Designing a minibinder against an AbrB family regulator

How can a helical binder grip a surface made largely of β-strands? The site on this target, a bacterial AbrB family transcriptional regulator, mixes aromatic rings, small side chains, charges and exposed backbone. A binder has to cover the nonpolar parts while offering partners to the polar groups that it separates from water.

The target sequence is: MPFKIEELVSGKENGQEVNVDGFSLPVSALKKLMQDGYINLQVYKDNKTFSLWGKNCTACFTEKQIRERA

The starting minibinder, 86 residues long, is: ERAGERLLKGVKKDSEKILGRELSNEEFHKAFGEAMKAIHKDPNSEAYKIFQKMVEEGDDAISDKELKIMMKDFAKETVKTIKANQ

Folding the sequences together gives this model.
Amino acid sequence: MPFKIEELVSGKENGQEVNVDGFSLPVSALKKLMQDGYINLQVYKDNKTFSLWGKNCTACFTEKQIRERA
Amino acid sequence: ERAGERLLKGVKKDSEKILGRELSNEEFHKAFGEAMKAIHKDPNSEAYKIFQKMVEEGDDAISDKELKIMMKDFAKETVKTIKANQ
């Protein structure tokens, strides 16, 4: 079930991290993904990867690739 | 573009071509999630092996040929799921 990135970061500061289905992700990275148009995030625990998409964008990223945006 | 961005764009495009219609990202990602599960269940899948290589070794380890193999196999499974739900 996908998460809304806006809800994950709501009320959070850029120095914080949030738990997303067992993975700790930086708020600053998630906010930068929102700037790129991403709205939704789906976790694939078995593959340790994340699908992200918005109206005009779609991607699969690893945790490391998400963290690199922080 | 990262390999993961190219992959999902390509899978969506290949799926739409097979289906003969456009997919919203919402419909695509629901079906792609099932495609990911299906590919993961088959350890001999070439697409699974290449996906694991991309995850473990990074984007630069994946050739254009390997990327297209993943696109084809993921699109086949994505379309299978969409047709089963219609």
């Amino acid at each position: 079930m996908p998460f809304k990135i806006e809800e994950l970061v709501s009320g959070k500061e850029n120095g914080q991290e949030v738990n997303v289905d067992g993975f700790s992700l930086p708020v600053s990275a998630l906010k930068k993904l929102m700037q790129d148009g991403y709205i939704n995030l789906q976790v694939y625990k078995d593959n340790k990867t994340f699908s992200l998409w918005g109206k005009n964008c779609t991607a699969c990223f690893t945790e490391k690739q998400i963290r690199e945006r922080a | 573009e990262r390999a993961g961005e190219r992959l999902l764009k390509g899978v969506k495009k290949d799926s739409e071509k097979i289906l003969g219609r456009e997919l919203s990202n919402e419909e695509f990602h629901k079906a792609f999630g099932e495609a990911m599960k299906a590919i993961h269940k088959d350890p001999n899948s070439e697409a699974y092996k290449i996906f694991q290589k991309m995850v473990e070794e990074g984007d630069d380890a994946i050739s254009d040929k390997e990327l297209k193999i993943m696109m084809k196999d993921f699109a086949k499974e994505t379309v299978k799921t969409i047709k089963a739900n219609q």

Every structure here, and every rise, fall or standstill in binding, is estimated by computation rather than measured. Each variant is made from the best design so far, called the current lead, and compared with it.

1. Does G33D give the binder better affinity than the starting design has? Yes, far better affinity is predicted. Glycine in binder helix 2 only grazes target Y44, whereas aspartate hydrogen bonds to it. A carboxylate suits the tyrosine hydroxyl, and replacing glycine may also steady the helix. Binder H29 now rests against target T58 as well. This variant becomes the current lead.

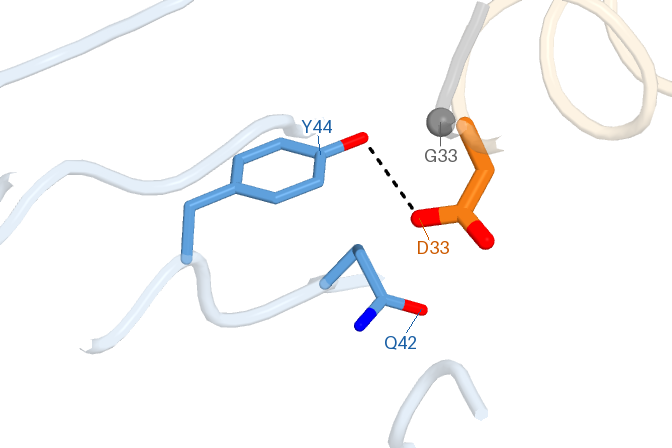
G33D is shown with target Q42 and Y44, with the old side chain in gray, the new one in orange and target residues in blue. Each close-up shows one of several predicted models, with close polar atoms joined by dashes; some don't hold up in repeat predictions, and the text doesn't count them.

2. Would one expect the variant with F51I and Q52K to bind less well than the current lead? No, better binding is expected. In binder helix 3, phenylalanine lies against target N47, T49 and C60, while isoleucine keeps only N47. Glutamine brushes target N47, and lysine finds no lasting partner. The smaller residue at 51 may let the binder settle differently, since binder M54 now meets target T62 and binder E5 forms a salt bridge with target R69. This variant cannot divide the credit between the swaps, and both are carried forward.

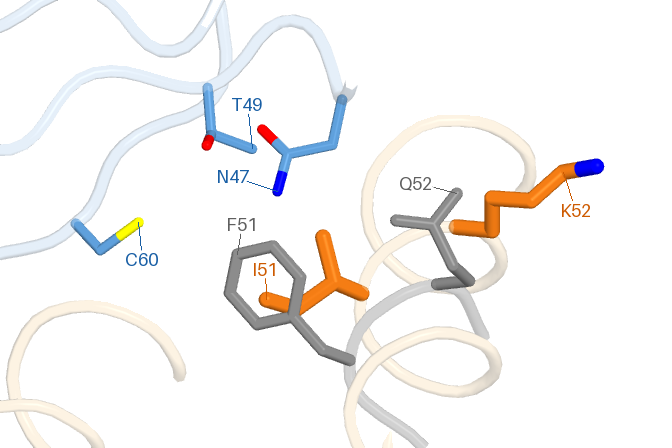
F51I and Q52K are shown with target N47, T49 and C60.

3. If the current lead acquires E5D and D33S, which way does binding move? Downward, the prediction says. In binder helix 1, the shorter aspartate keeps target A59 and hydrogen bonds to the backbone of C60, but gives up F61 and the salt bridge to R69. In helix 2, serine touches target Y44 without the aspartate's hydrogen bond. Either loss could be responsible, and neither swap is kept.

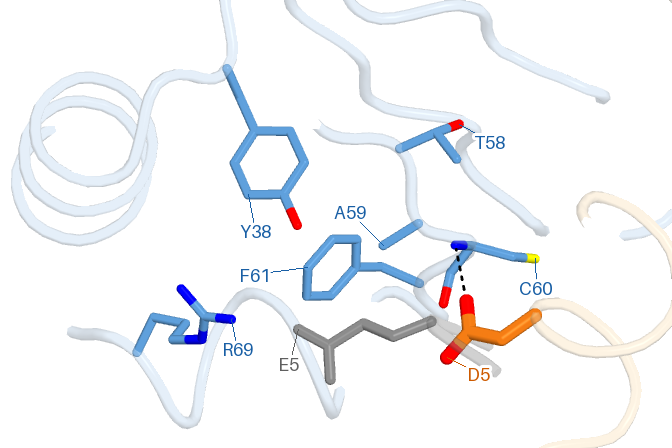
E5D is shown with target A59, C60, F61 and R69.

4. What is L8T likely to do to binding? It is predicted to diminish it greatly. Leucine in binder helix 1 lies across target T58, A59 and C60. Threonine still touches T58 and A59 and adds a hydrogen bond to the T58 backbone, but loses C60. The backbone hydrogen bond between binder G4 and target C60 also disappears, suggesting that leucine's nonpolar bulk helps seat this helix on the strand. L8 stays.

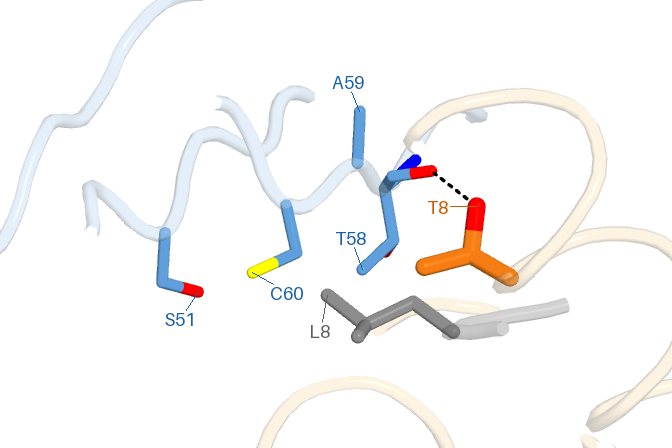
L8T is shown with target T58, A59 and C60.

5. What is the likely effect of R2N? A gain in binding is predicted. Arginine in the binder's opening loop forms a salt bridge with target E68, while asparagine lies against target F61 instead. Binder E5 also gains a hydrogen bond to target Y38, and binder F32 meets target S51. An exposed salt bridge on a flexible side chain may be worth less than this closer fit. The variant becomes the current lead.

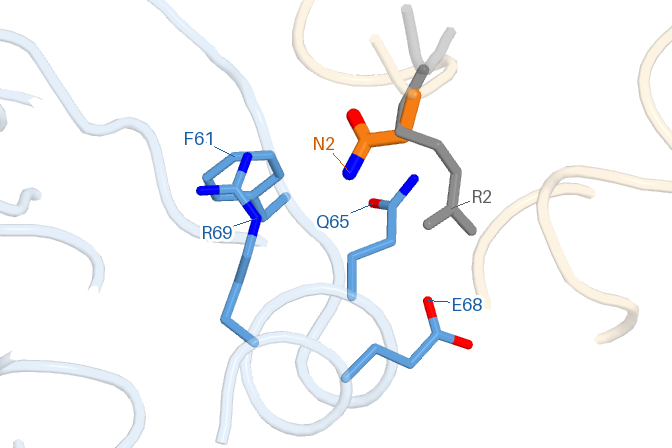
R2N is shown with target F61, Q65, E68 and R69.

6. Does H29I improve on the current lead's affinity? No, predicted affinity is far poorer. Histidine in binder helix 2 presses against target W53 and T58 and hydrogen bonds to T58. Isoleucine has neither a flat ring nor a polar group, which may explain the loss. However, the variant cannot be placed reliably on the target, so its contacts are unknown. H29 stays.

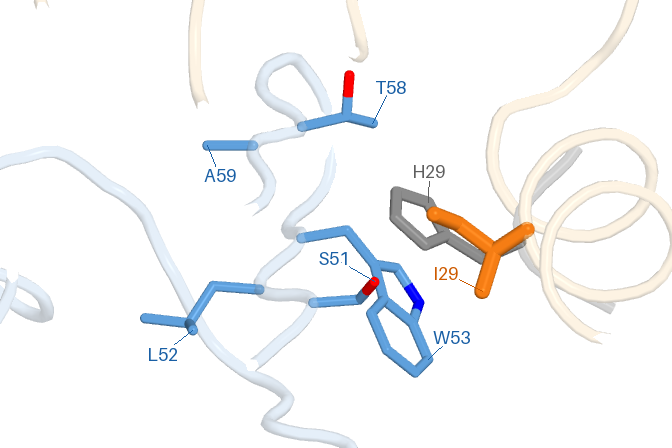
H29I is shown with target W53 and T58.

7. Should the E5V variant be expected to bind less well than the current lead? Yes, weaker binding is expected. Valine in binder helix 1 preserves the contacts with target A59 and F61, but cannot make glutamate's hydrogen bond to Y38 or its salt bridge to R69. Nonpolar contact alone seems to do only part of this position's job, and the swap is dropped.

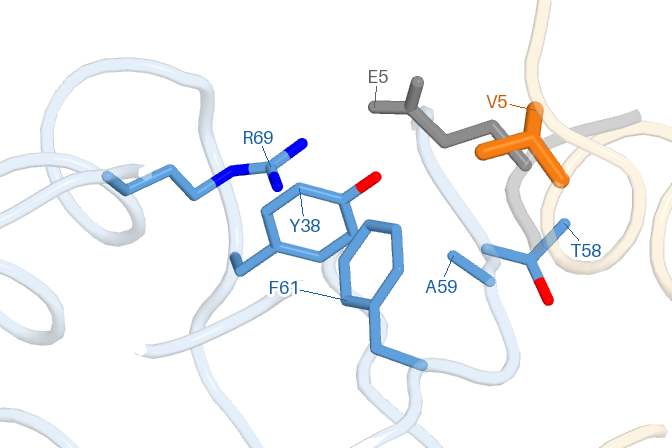
E5V is shown with target Y38, A59, F61 and R69.

8. If the current lead takes on H40Y, where does binding go? Probably nowhere, as the prediction is about level. Histidine in binder helix 2 touches target D46. Tyrosine keeps that contact, hydrogen bonds to the D46 backbone and reaches target N47. These additions on a target loop bring no clear benefit, perhaps because they merely replace interactions with water. The current lead keeps H40.

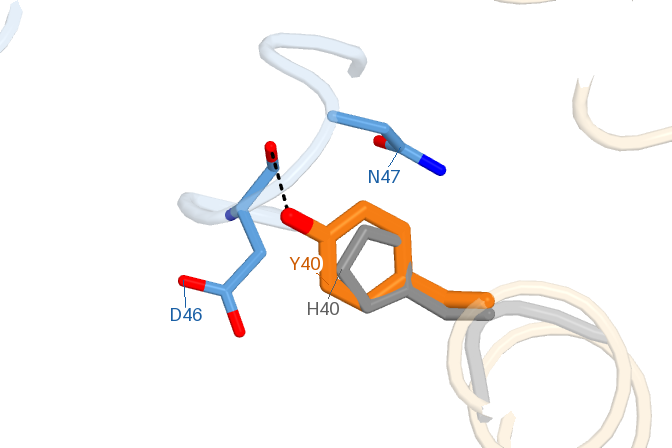
H40Y is shown with target D46 and N47.

9. What is I51F likely to do to binding? It lowers predicted binding. Isoleucine in binder helix 3 now sits against target T49, and the restored phenylalanine spreads over N47, T49 and C60. Elsewhere, binder E5, F32 and H40 lose their respective contacts with target Y38, S51 and D46, as though the ring shifts the rest of the interface. Because binder K52 is unchanged, this variant supports a benefit from isoleucine itself. I51 stays.

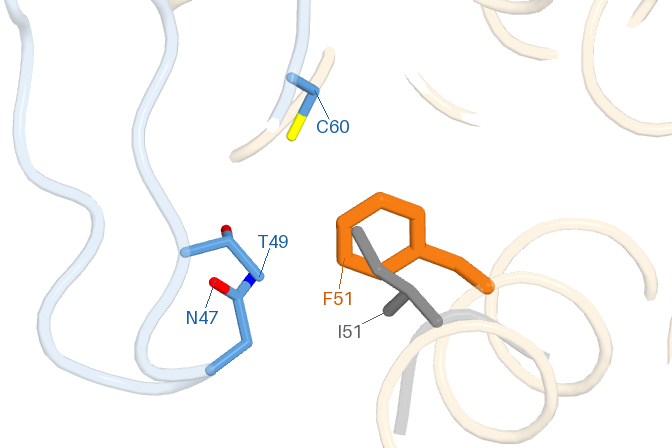
I51F is shown with target N47, T49 and C60.

10. What effect is N2D likely to have? No real change in binding is predicted. Aspartate in the binder's opening loop touches target F61, as asparagine does, and adds a salt bridge to R69. That arginine already pairs with binder E5, so another acid may have little to offer. Either short side chain appears to serve, and the current lead keeps N2.

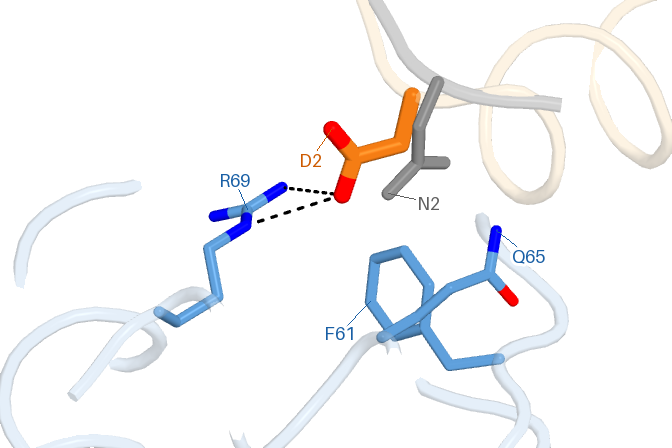
N2D is shown with target F61, Q65 and R69.

11. Does E5D on its own give better affinity than the current lead has? No, computed affinity is much poorer. Glutamate in binder helix 1 lies along target A59 and F61 and reaches Y38 and R69. Aspartate, one carbon shorter, only skims the target strand from T58 to F61, and binder N2 loses target F61 too. The charge is unchanged, so reach appears to matter. The swap is dropped.

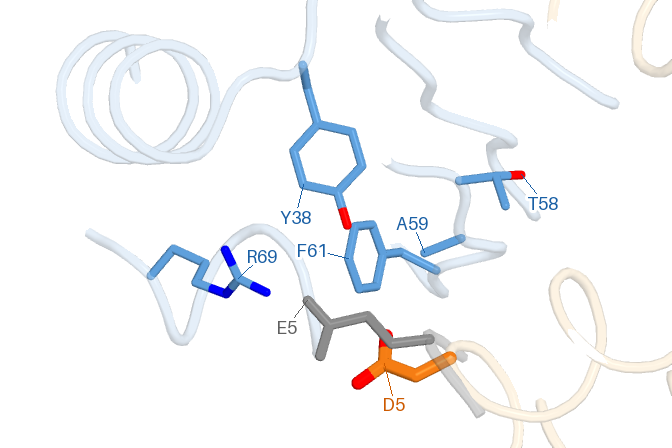
E5D is shown with target Y38, A59, F61 and R69.

12. Would one anticipate weaker binding from D33P than from the current lead? Yes, weaker binding is predicted. Proline touches target Y44 but cannot reproduce aspartate's hydrogen bond. It also lacks a backbone NH and may distort binder helix 2, where neighboring F32 loses target S51. Glycine, serine and proline all miss the bond to Y44, which supports its value. D33 stays.

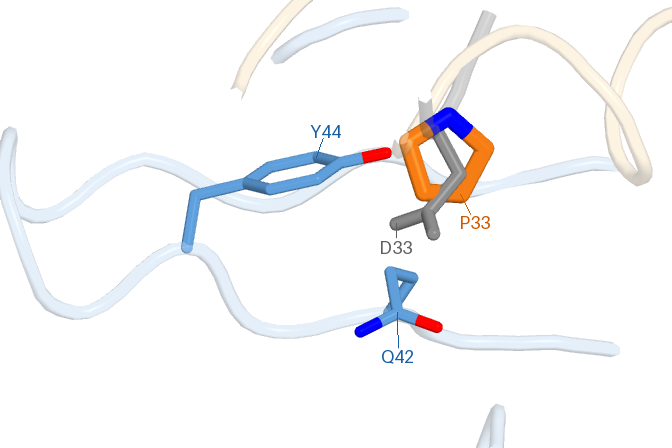
D33P is shown with target Q42 and Y44.

13. With L8F and H40S added to the current lead, which direction does binding take? It falls steeply in the prediction. Phenylalanine in binder helix 1 retains leucine's contacts with target T58, A59 and C60 and adds S51, but binder N2 and E5 both lose target F61. In helix 2, serine trades histidine's contact with target D46 for a hydrogen bond to N47. The larger ring may displace helix 1, though the swaps cannot be judged separately. Neither is kept.

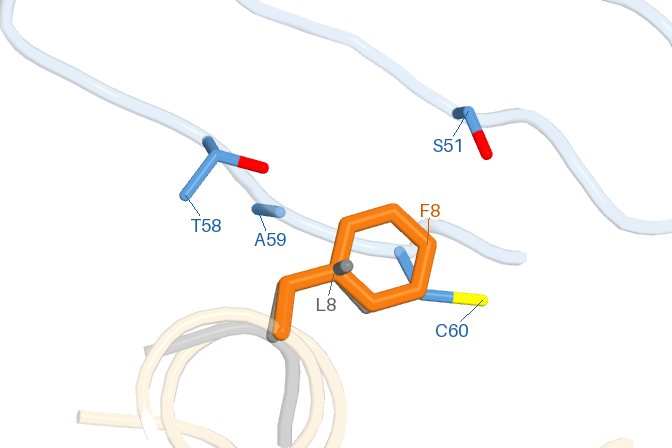
L8F is shown with target S51, T58, A59 and C60.

14. What are L7I and N25H likely to do to binding? Together they are predicted to weaken it sharply. Leucine in binder helix 1 has only a glancing contact with target C60, and isoleucine has no persistent one. In helix 2, asparagine hydrogen bonds to the target backbone at G54, K55 and C57. Histidine rests along target K55 through T58 but keeps only the bond to K55. The lost bonds are a plausible cause, although neither swap is tested alone. Both are dropped.

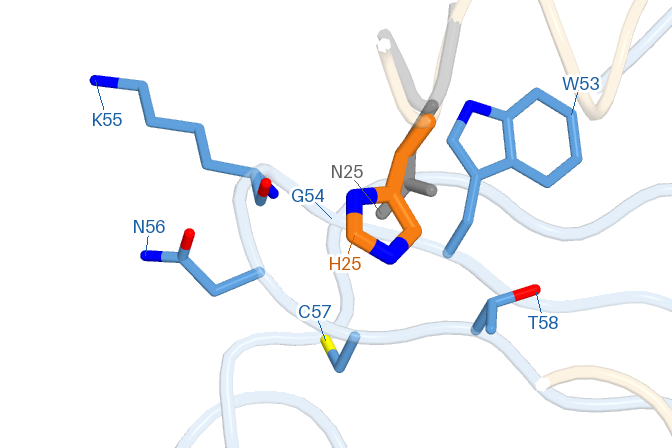
N25H is shown with target G54, K55, N56, C57 and T58.

15. What is the likely effect of A3L? Modelled binding hardly changes. Alanine in binder helix 1 only just reaches target Q65, and leucine does no more. The extra nonpolar surface seems to find nothing to cover at this edge of the interface, and the current lead keeps A3.

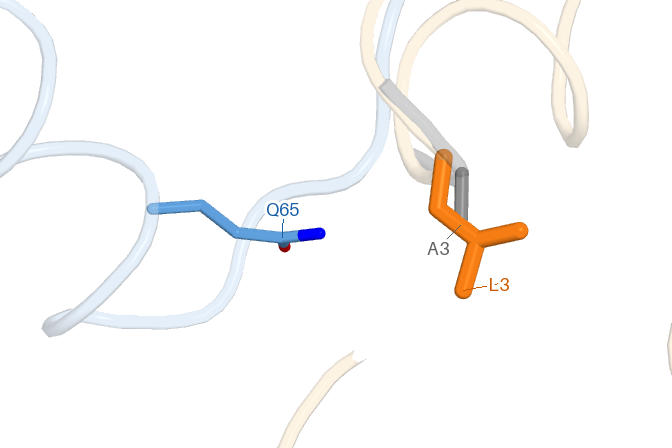
A3L is shown with target Q65.

16. Does M36H raise affinity above the current lead's? No, a large drop is predicted. Methionine in binder helix 2 lies against target Y44. Histidine also touches Y44 and adds a hydrogen bond to target N47, but binder E5, F32 and M54 lose target Y38, S51 and T62, respectively. A flexible nonpolar chain may fit beside the tyrosine in a way that a rigid polar ring cannot. M36 stays.

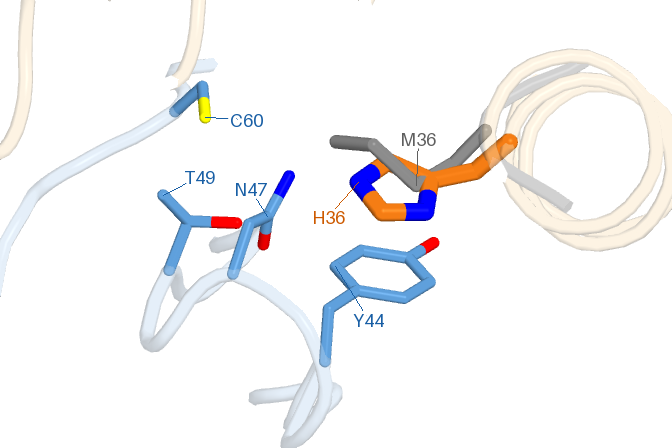
M36H is shown with target Y44 and N47.

17. Is the E26D variant expected to bind less well than the current lead? No, comparable binding is expected. Glutamate in binder helix 2 makes only faint contact with target N40 and W53, while aspartate hydrogen bonds to W53. The contacts do not explain why the new bond brings no gain. The current lead keeps E26.

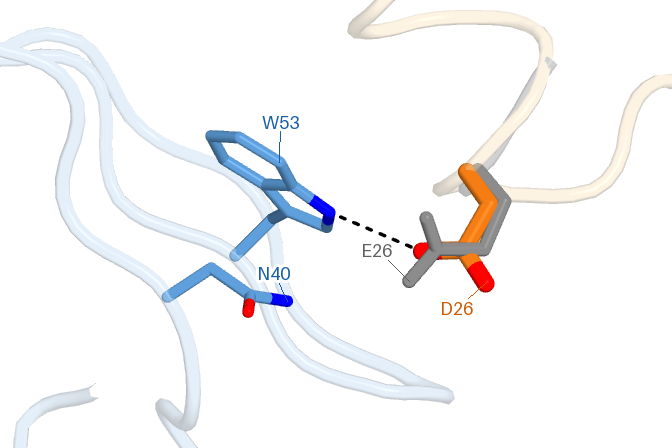
E26D is shown with target N40 and W53.

Which design comes out best overall? It is variant 5, which carries R2N, G33D, F51I and Q52K. It is predicted to bind far better than the starting design, and its interface is modelled with confidence.

Its sequence is: ENAGERLLKGVKKDSEKILGRELSNEEFHKAFDEAMKAIHKDPNSEAYKIIKKMVEEGDDAISDKELKIMMKDFAKETVKTIKANQ

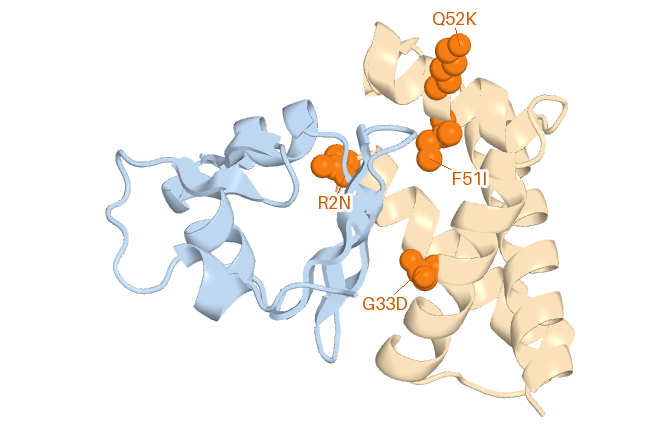
The whole final complex is shown with the target in pale blue, the binder in pale orange and the side chains that differ from the start as orange spheres.

What does this target want from a binder? Along the target strand from T58 to F61, the predictions favor a closely seated helix 1. Binder G4 bonds backbone to backbone with target C60, L8 supplies a medium-sized nonpolar side chain, and E5 has both the length and the charge to engage target Y38 and R69. At binder position 2, a short asparagine or aspartate against target F61 is preferred to arginine.

In helix 2, the predictions favor polar groups matched to particular partners: binder N25 for the target backbone at G54, K55 and C57, binder H29 for target W53 and T58, and binder D33 for target Y44. The nonpolar binder residues F32 and M36 cover that same tyrosine. In helix 3, isoleucine is preferred to phenylalanine at 51, beside target T49, while binder M54 and V55 meet target T62.

What do the predictions advise against? They disfavor shortening binder E5 or making it nonpolar, and placing threonine at 8, isoleucine at 29, proline at 33 or histidine at 36. Rings at 8 and 25 are suspect too, though that evidence comes from paired swaps. The single swaps at binder positions 3, 26 and 40 make little difference. An added local contact often brings no predicted gain, so each swap is best judged by how the whole interface sits afterward.